# Stepwise substitution of a nanobody against a CBS domain-containing protein

The target was a CBS domain-containing protein from Candidatus Aenigmatarchaeota archaeon, possibly one domain of a longer chain: MQVKDVMVPEVKTIAPAATIRQAAQVMKQFHIGSLIVVDKAKLAGIVTDRDILEKVVAPGSVAAKVKVADIMTKKVVMIAPDADVEEAAEVMVARKIKKLPVVEDNSLVGIVTATDICASEPRLMEQISELFQVGKKKVMAG

The binder was a nanobody of 113 residues, numbered here sequentially along the chain and not by an antibody scheme: DVQLQASGGGSVQAGGSLRLSCVASQNVFSDGVAGWYRQVPGSQRERVALIVDGKTFYAGSVEGRFTISRDNAKNSIYLQMNNLKPEDSAVYYCRAYEGTDYWGQGTQVTVSS

Folding the sequences together gives this model.
């Protein structure tokens, strides 16, 4: 089973020149916590609701005046569409991430999540279960 | 263009060892997925070993016998193969992926009983 068999090909994206207010509006509209940042079809980065909270809201910055490019993560971990789902799970575990942009020839073609992998290949649930245990650590701390 | 040159294959008797090397013309092993794959004619290419962010992952059939390593200064990855078995005979390919795939040309490993 390959990543392209389980990925979501319709990905919500945003331009690096867009404002954080615009990014937050897209996240609200589609009930999502992250956006892939794309510049002329090429992957440029990722921005999350936690980035917005920590880098814009907490410092007291004005979301309409901050650009996505100013706060996005530029070094994005990616996966090829022809990779098997076990490889995707290994990458997720190694990098402690639950979502991977699927990229072919530097073009974004989808997104795959740990949840999608577990739904399609339940045998991998034990391998990636530690990604879902991170919440236990946070509950204990606060 | 990025070129990956695989070497170190050859013939060895069962129980023997080989060390594969893969040298890239540019720094492509540092930030993405790097690894070794193998293919027997008529079969699909299978994952053998990966290195991702300093962590290593192995196919169950080779775990404990093979070791992947990386030398970023030399733009290289390696596969140390110990206690080789006839089932390990294949063409071994190195791969680097950072949004684009780069594949080596392959190096033949032949293990005789």

Every structure and every outcome below was computed by a structure prediction model, none was measured, and real binding may differ. CBS domains usually occur in pairs and often bind adenosine-containing nucleotides.

The site on the target centred on a helix carrying E86, E87, E90, V91, V93, A94 and R95. Around it lay loop residues K75, M78, I79, A80, D82, D84, D105 and N106, and strand residues V103 and E104. The surface was therefore largely acidic, with small nonpolar patches at V91 and A94 and around M78 to A80.

In the starting model, framework residue R47 of the binder formed salt bridges with target D84, E86 and E90, and framework Y37 hydrogen-bonded to E87. From CDR2, L50 rested on E87, V52 on A94 and target R95, and F57 on E90 and A94. From CDR3, binder R95 paired with D82 and E87, while Y97 lay against M78, I79 and A80 and its side chain reached the backbone of I79 and V103. G99 shared backbone hydrogen bonds with D105 and N106, and T100 hydrogen-bonded to N106. Each step below tested one substitution on the current lead.

Step 1. The first substitution was K55A, in CDR2. K55 of the starting design lay along target A94, its charge unpaired with any target residue. The modelled interaction was about as strong as before, and the start remained the current lead. A55 still touched A94, although the model no longer showed two salt bridges elsewhere, R47 with E86 and binder R95 with D82. A likely reason is that the contact with A94 was nonpolar, which alanine can also supply.

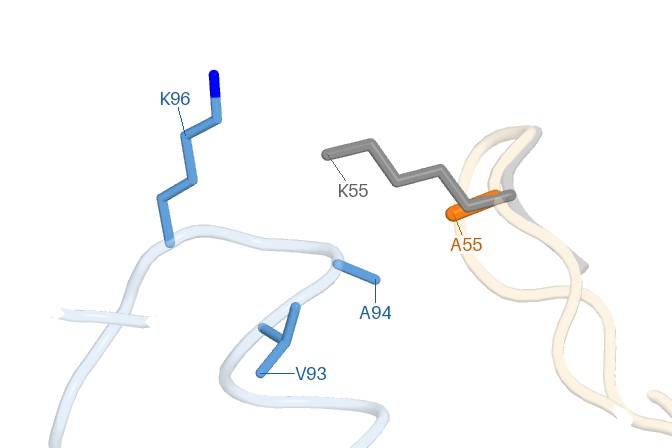
Close-up of K55A with target residues V93, A94 and K96; the old side chain is gray, the new one orange and the target's residues blue. Each close-up shows one of several predicted models, with close polar atoms joined by dashes; only those that persist from model to model count as bonds in the text.

Step 2. Next came G54D, also in CDR2, at a position with no steady contact to the target. Predicted binding was essentially unchanged, so the current lead was kept. D54 made no steady contact either. With nothing on the target close by, the added negative charge probably had little to act on.

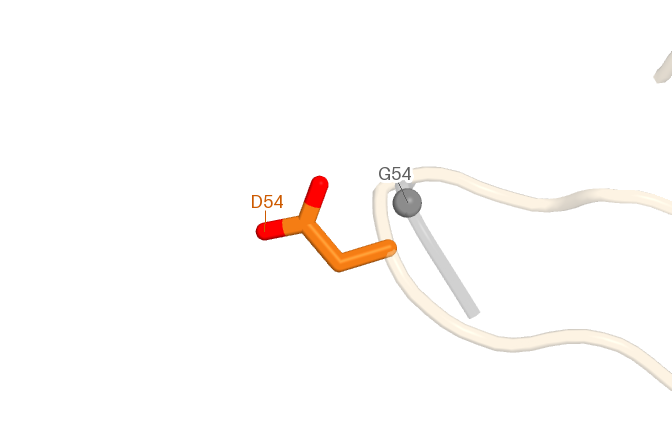
Close-up of G54D, with no target residue close enough to be drawn.

Step 3. The third substitution, F57I, replaced an aromatic residue of CDR2 that rested on E90 and A94 of the target helix. By the model, the design became far less likely to bind, and the substitution was dropped. The prediction did not settle on a trustworthy placement for the binder, so no contacts could be read for I57. Isoleucine is nonpolar too, but smaller and without a ring, which suggests that the broad aromatic face mattered here.

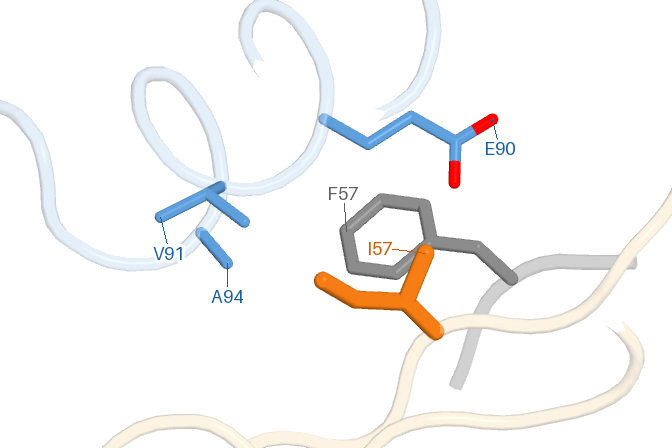
Close-up of F57I with target residues E90, V91 and A94.

Step 4. V33I lengthened a nonpolar side chain in CDR1. V33 had only grazed E87 and V91 on the target. The modelled interface improved, and V33I was carried forward into the current lead. I33 now sat firmly against V91, while the salt bridge from binder R95 to D82 was no longer seen, leaving that arginine paired with E87. The gain probably reflects the extra carbon of isoleucine, which gave V91 a fuller nonpolar partner.

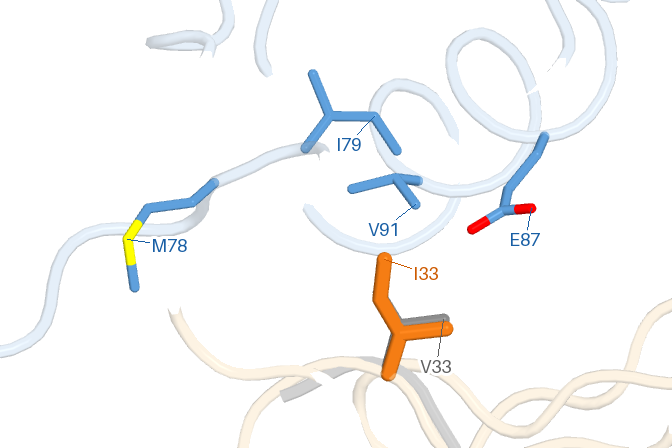
Close-up of V33I with target residues M78, I79, E87 and V91.

Step 5. On the lead carrying V33I, E98Y exchanged an acidic residue of CDR3 for an aromatic one. E98 had made slight contact with target M78 and N106. The model saw no real difference in binding, and the lead stood. Y98 did find new partners, lying on M78 and hydrogen-bonding through its side chain to the backbone of V76, while R47 lost its packing against E87. The new contacts may simply have been offset by that loss, though the model does not settle the point.

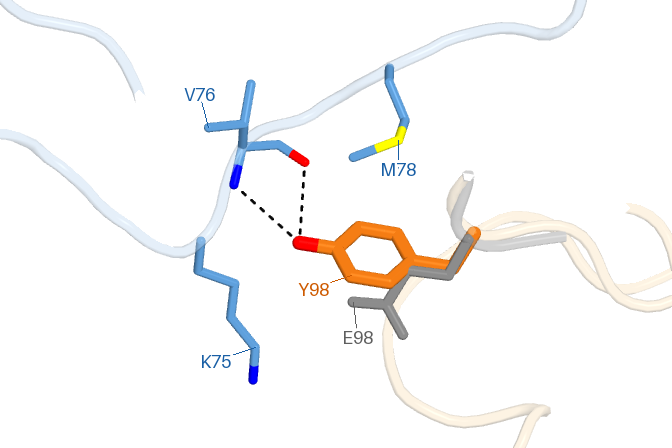
Close-up of E98Y with target residues K75, V76 and M78.

Step 6. E98L placed a nonpolar, non-aromatic residue at the same CDR3 position, where E98 only brushed M78 and N106. Again the predicted strength of binding hardly moved, and the lead was retained. L98 made the same slight contacts as the glutamate, and R47 again lost its packing against E87. Since acidic, aromatic and aliphatic residues all fared alike, this position probably lay at the margin of the interface.

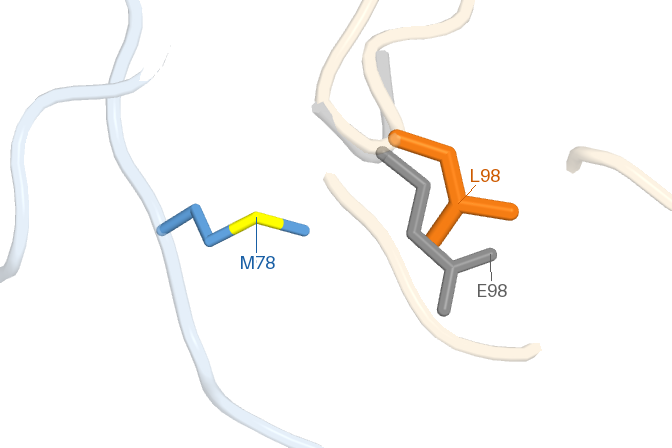
Close-up of E98L with target residue M78.

Step 7. R95Y removed a charged residue from CDR3. In the current lead, binder R95 formed a salt bridge with target E87. The substitution was predicted to weaken binding severely, and it was not kept. The model gave no reliable placement from which to read contacts for Y95. Tyrosine is large and can hydrogen-bond, but it has no positive charge to set against the acidic residues at this site, and that is the likeliest reason for the fall.

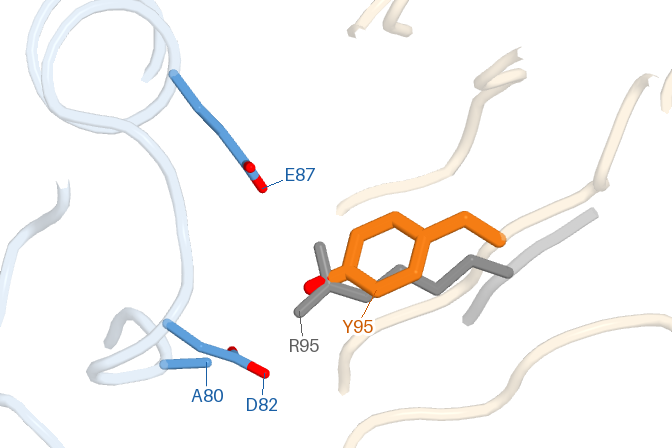
Close-up of R95Y with target residues A80, D82 and E87.

Step 8. D101S, near the end of CDR3, replaced an acidic residue with a small, neutral, polar one. D101 had stood close to target D82, which bears the same negative charge. The design became more likely to bind, by the model, and D101S joined V33I in the current lead. S101 itself made no steady contact with the target. Instead, binder R95 now formed its salt bridge with D82 and no longer with E87. Relief of the repulsion between two acids is the probable cause, and it would also leave D82 freer to pair with the arginine.

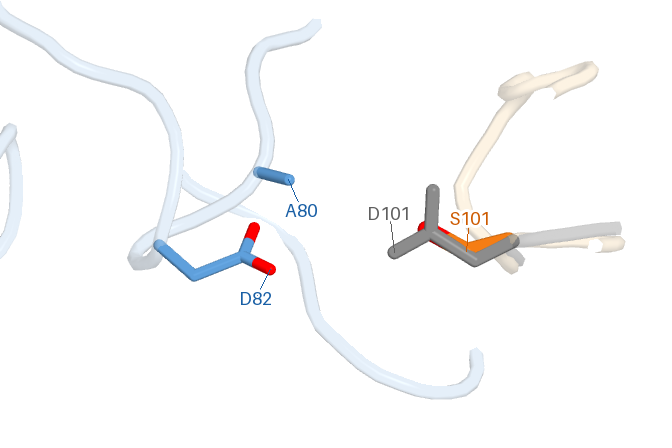
Close-up of D101S with target residues A80 and D82.

Step 9. With V33I and D101S both in place, G99F put a bulky aromatic side chain into CDR3. G99 had met D105 and N106 through hydrogen bonds between the two backbones. The modelled interface deteriorated, and the lead was left as it was. F99 only skimmed M78 and V103, and the backbone bonds to D105 and N106 were gone. The side chain of Y97 lost its hydrogen bonds to the backbone of I79 and V103, and R47 lost its salt bridge with D84. Some contacts appeared in exchange: Y97 hydrogen-bonded to E87, V52 lay on target R95, and the backbone of D31 bonded to target R95. Most simply, the large ring did not fit where glycine had allowed the chains to run close.

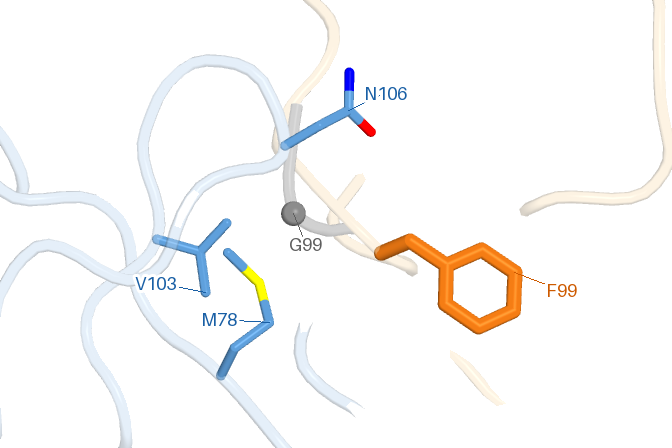
Close-up of G99F with target residues M78, V103 and N106.

Step 10. E98Y was then tried again, this time on the lead containing D101S. As before, E98 had only slight contact with M78 and N106. The modelled interaction became neither clearly stronger nor clearly weaker, and the lead did not change. Y98 lay on M78, but its earlier bond to the backbone of V76 did not return; the side chain of Y97 gained a hydrogen bond to the backbone of A80. The repeated result fits a marginal position, where added aromatic contact counts for little.

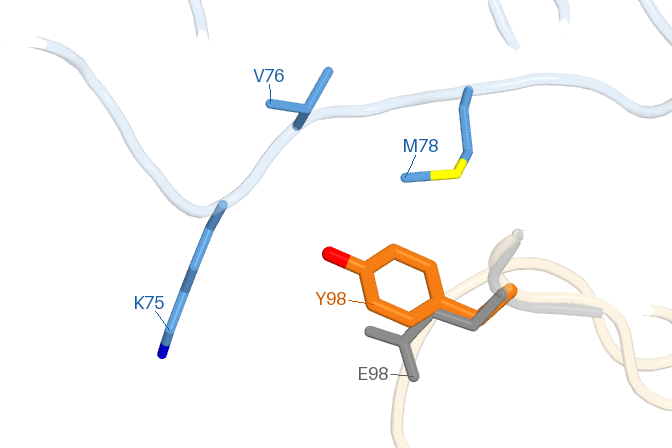
Close-up of E98Y, on the lead containing D101S, with target residues K75, V76 and M78.

Step 11. G32D introduced an acidic side chain into CDR1, where G32 had come just within reach of target R95. The substitution was predicted to weaken binding, and G32 was kept. D32 made no steady contact, not even with the nearby arginine of opposite charge. The contacts do not explain the loss; a strain on the loop from replacing glycine is possible but was not shown.

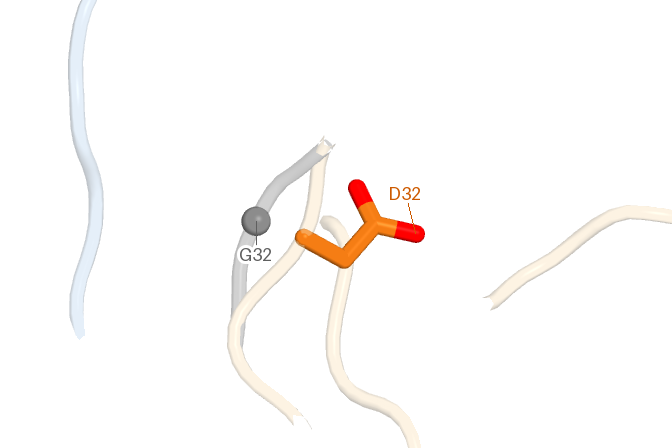
Close-up of G32D, with no target residue close enough to be drawn.

Step 12. L50W enlarged a nonpolar residue of CDR2 that rested on target E87. By the model, binding became far less likely, and L50 stayed. W50 was not short of contacts, since it both packed against E90 and hydrogen-bonded to it. It had, however, left E87, and F57 had lost its contact with A94. The likely reason is size: the larger ring system seems to have crowded its neighbours.

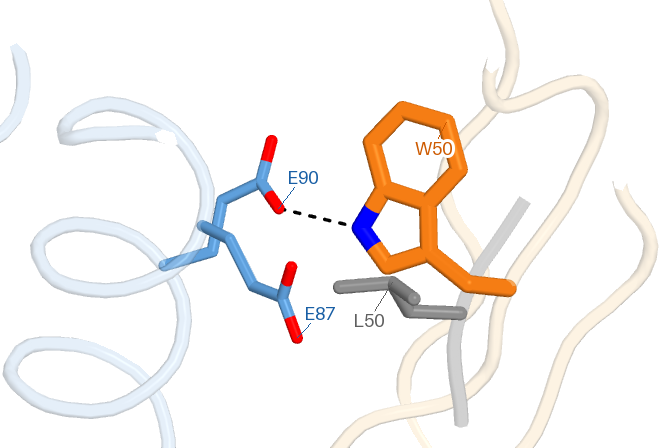
Close-up of L50W with target residues E87 and E90.

Step 13. Y58N shortened a side chain at the edge of CDR2, where Y58 made only passing contact with target E90. Predicted binding stayed level, and the lead was unaltered. N58 kept the same passing contact, and R47 gained some packing against E86. An aromatic ring that scarcely met the target was probably one the interface could spare.

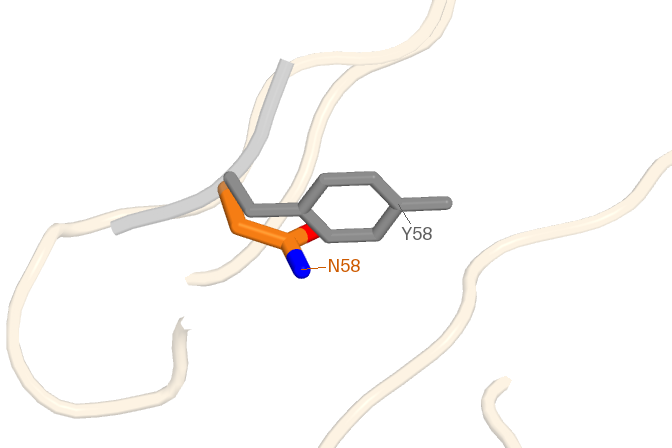
Close-up of Y58N, with no target residue close enough to be drawn.

Step 14. F57R returned to the CDR2 phenylalanine that lay on E90 and A94, this time with a long, positively charged replacement. The modelled interaction became much weaker, and F57 was retained. R57 still lay along E90 but no longer touched A94, and no salt bridge with E90 was seen. Arginine and isoleucine differ in charge and length but both lack an aromatic ring, which is the simplest account of both failures.

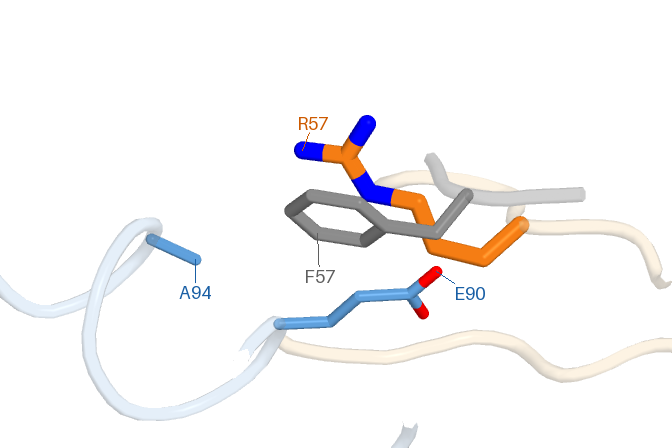
Close-up of F57R with target residues E90 and A94.

Step 15. D31E lengthened an acidic side chain in CDR1 by one carbon. In the current lead, D31 had made only fleeting contact with target K75. The prediction was again about even, and the substitution was not carried forward. E31 did form a salt bridge with K75, and the side chain of Y97 gained a hydrogen bond to the backbone of A80. Why these additions brought no predicted benefit is not clear from the contacts.

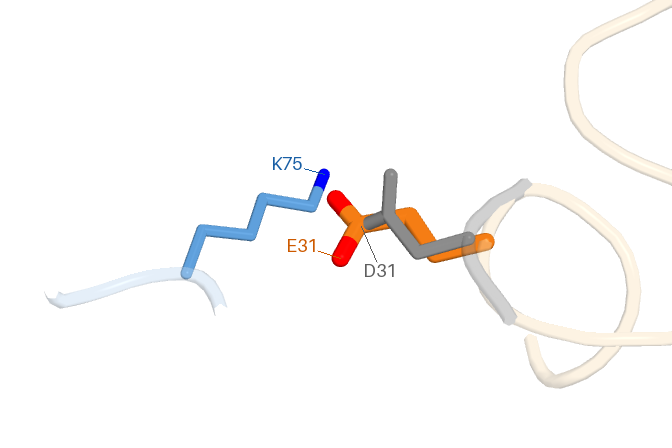
Close-up of D31E with target residue K75.

The best design overall was therefore the starting nanobody with two substitutions, V33I and D101S: DVQLQASGGGSVQAGGSLRLSCVASQNVFSDGIAGWYRQVPGSQRERVALIVDGKTFYAGSVEGRFTISRDNAKNSIYLQMNNLKPEDSAVYYCRAYEGTSYWGQGTQVTVSS

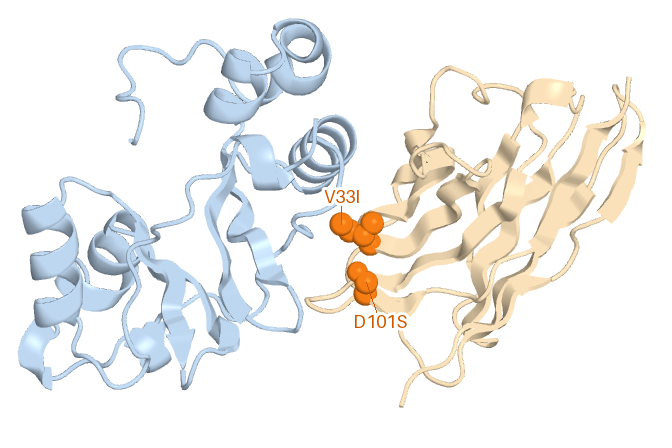
The whole final complex, with the target in pale blue, the binder in pale orange and the side chains that differ from the start as orange spheres.

By the model, this design was far more likely to bind than the start, though its predicted interface was only moderately confident.

For this target, the predictions favored a binder that set positive charge against the acidic surface and nonpolar side chains against the helix. Binder R95 appeared to need its charge, although tyrosine was the only alternative tried. R47 held salt bridges with D84, E86 and E90 in the final model, but it was never varied, so its importance is inferred from contacts alone. Position 57 favored an aromatic residue, as neither an aliphatic nor a charged one served. Position 33 favored isoleucine over valine against V91, and position 50 favored leucine over the much larger tryptophan.

In CDR3, position 99 favored glycine over phenylalanine, consistent with close backbone pairing to D105 and N106. Position 101 favored neutral serine over an acid beside D82. Glycine was also preferred to aspartate at position 32, for reasons that remained open. Positions 31, 54, 55, 58 and 98 tolerated the changes tried, so new contacts there promised little by themselves. What the predictions advised against was negative charge close to the target's acids, loss of the ring at position 57, and bulk at positions 50 and 99.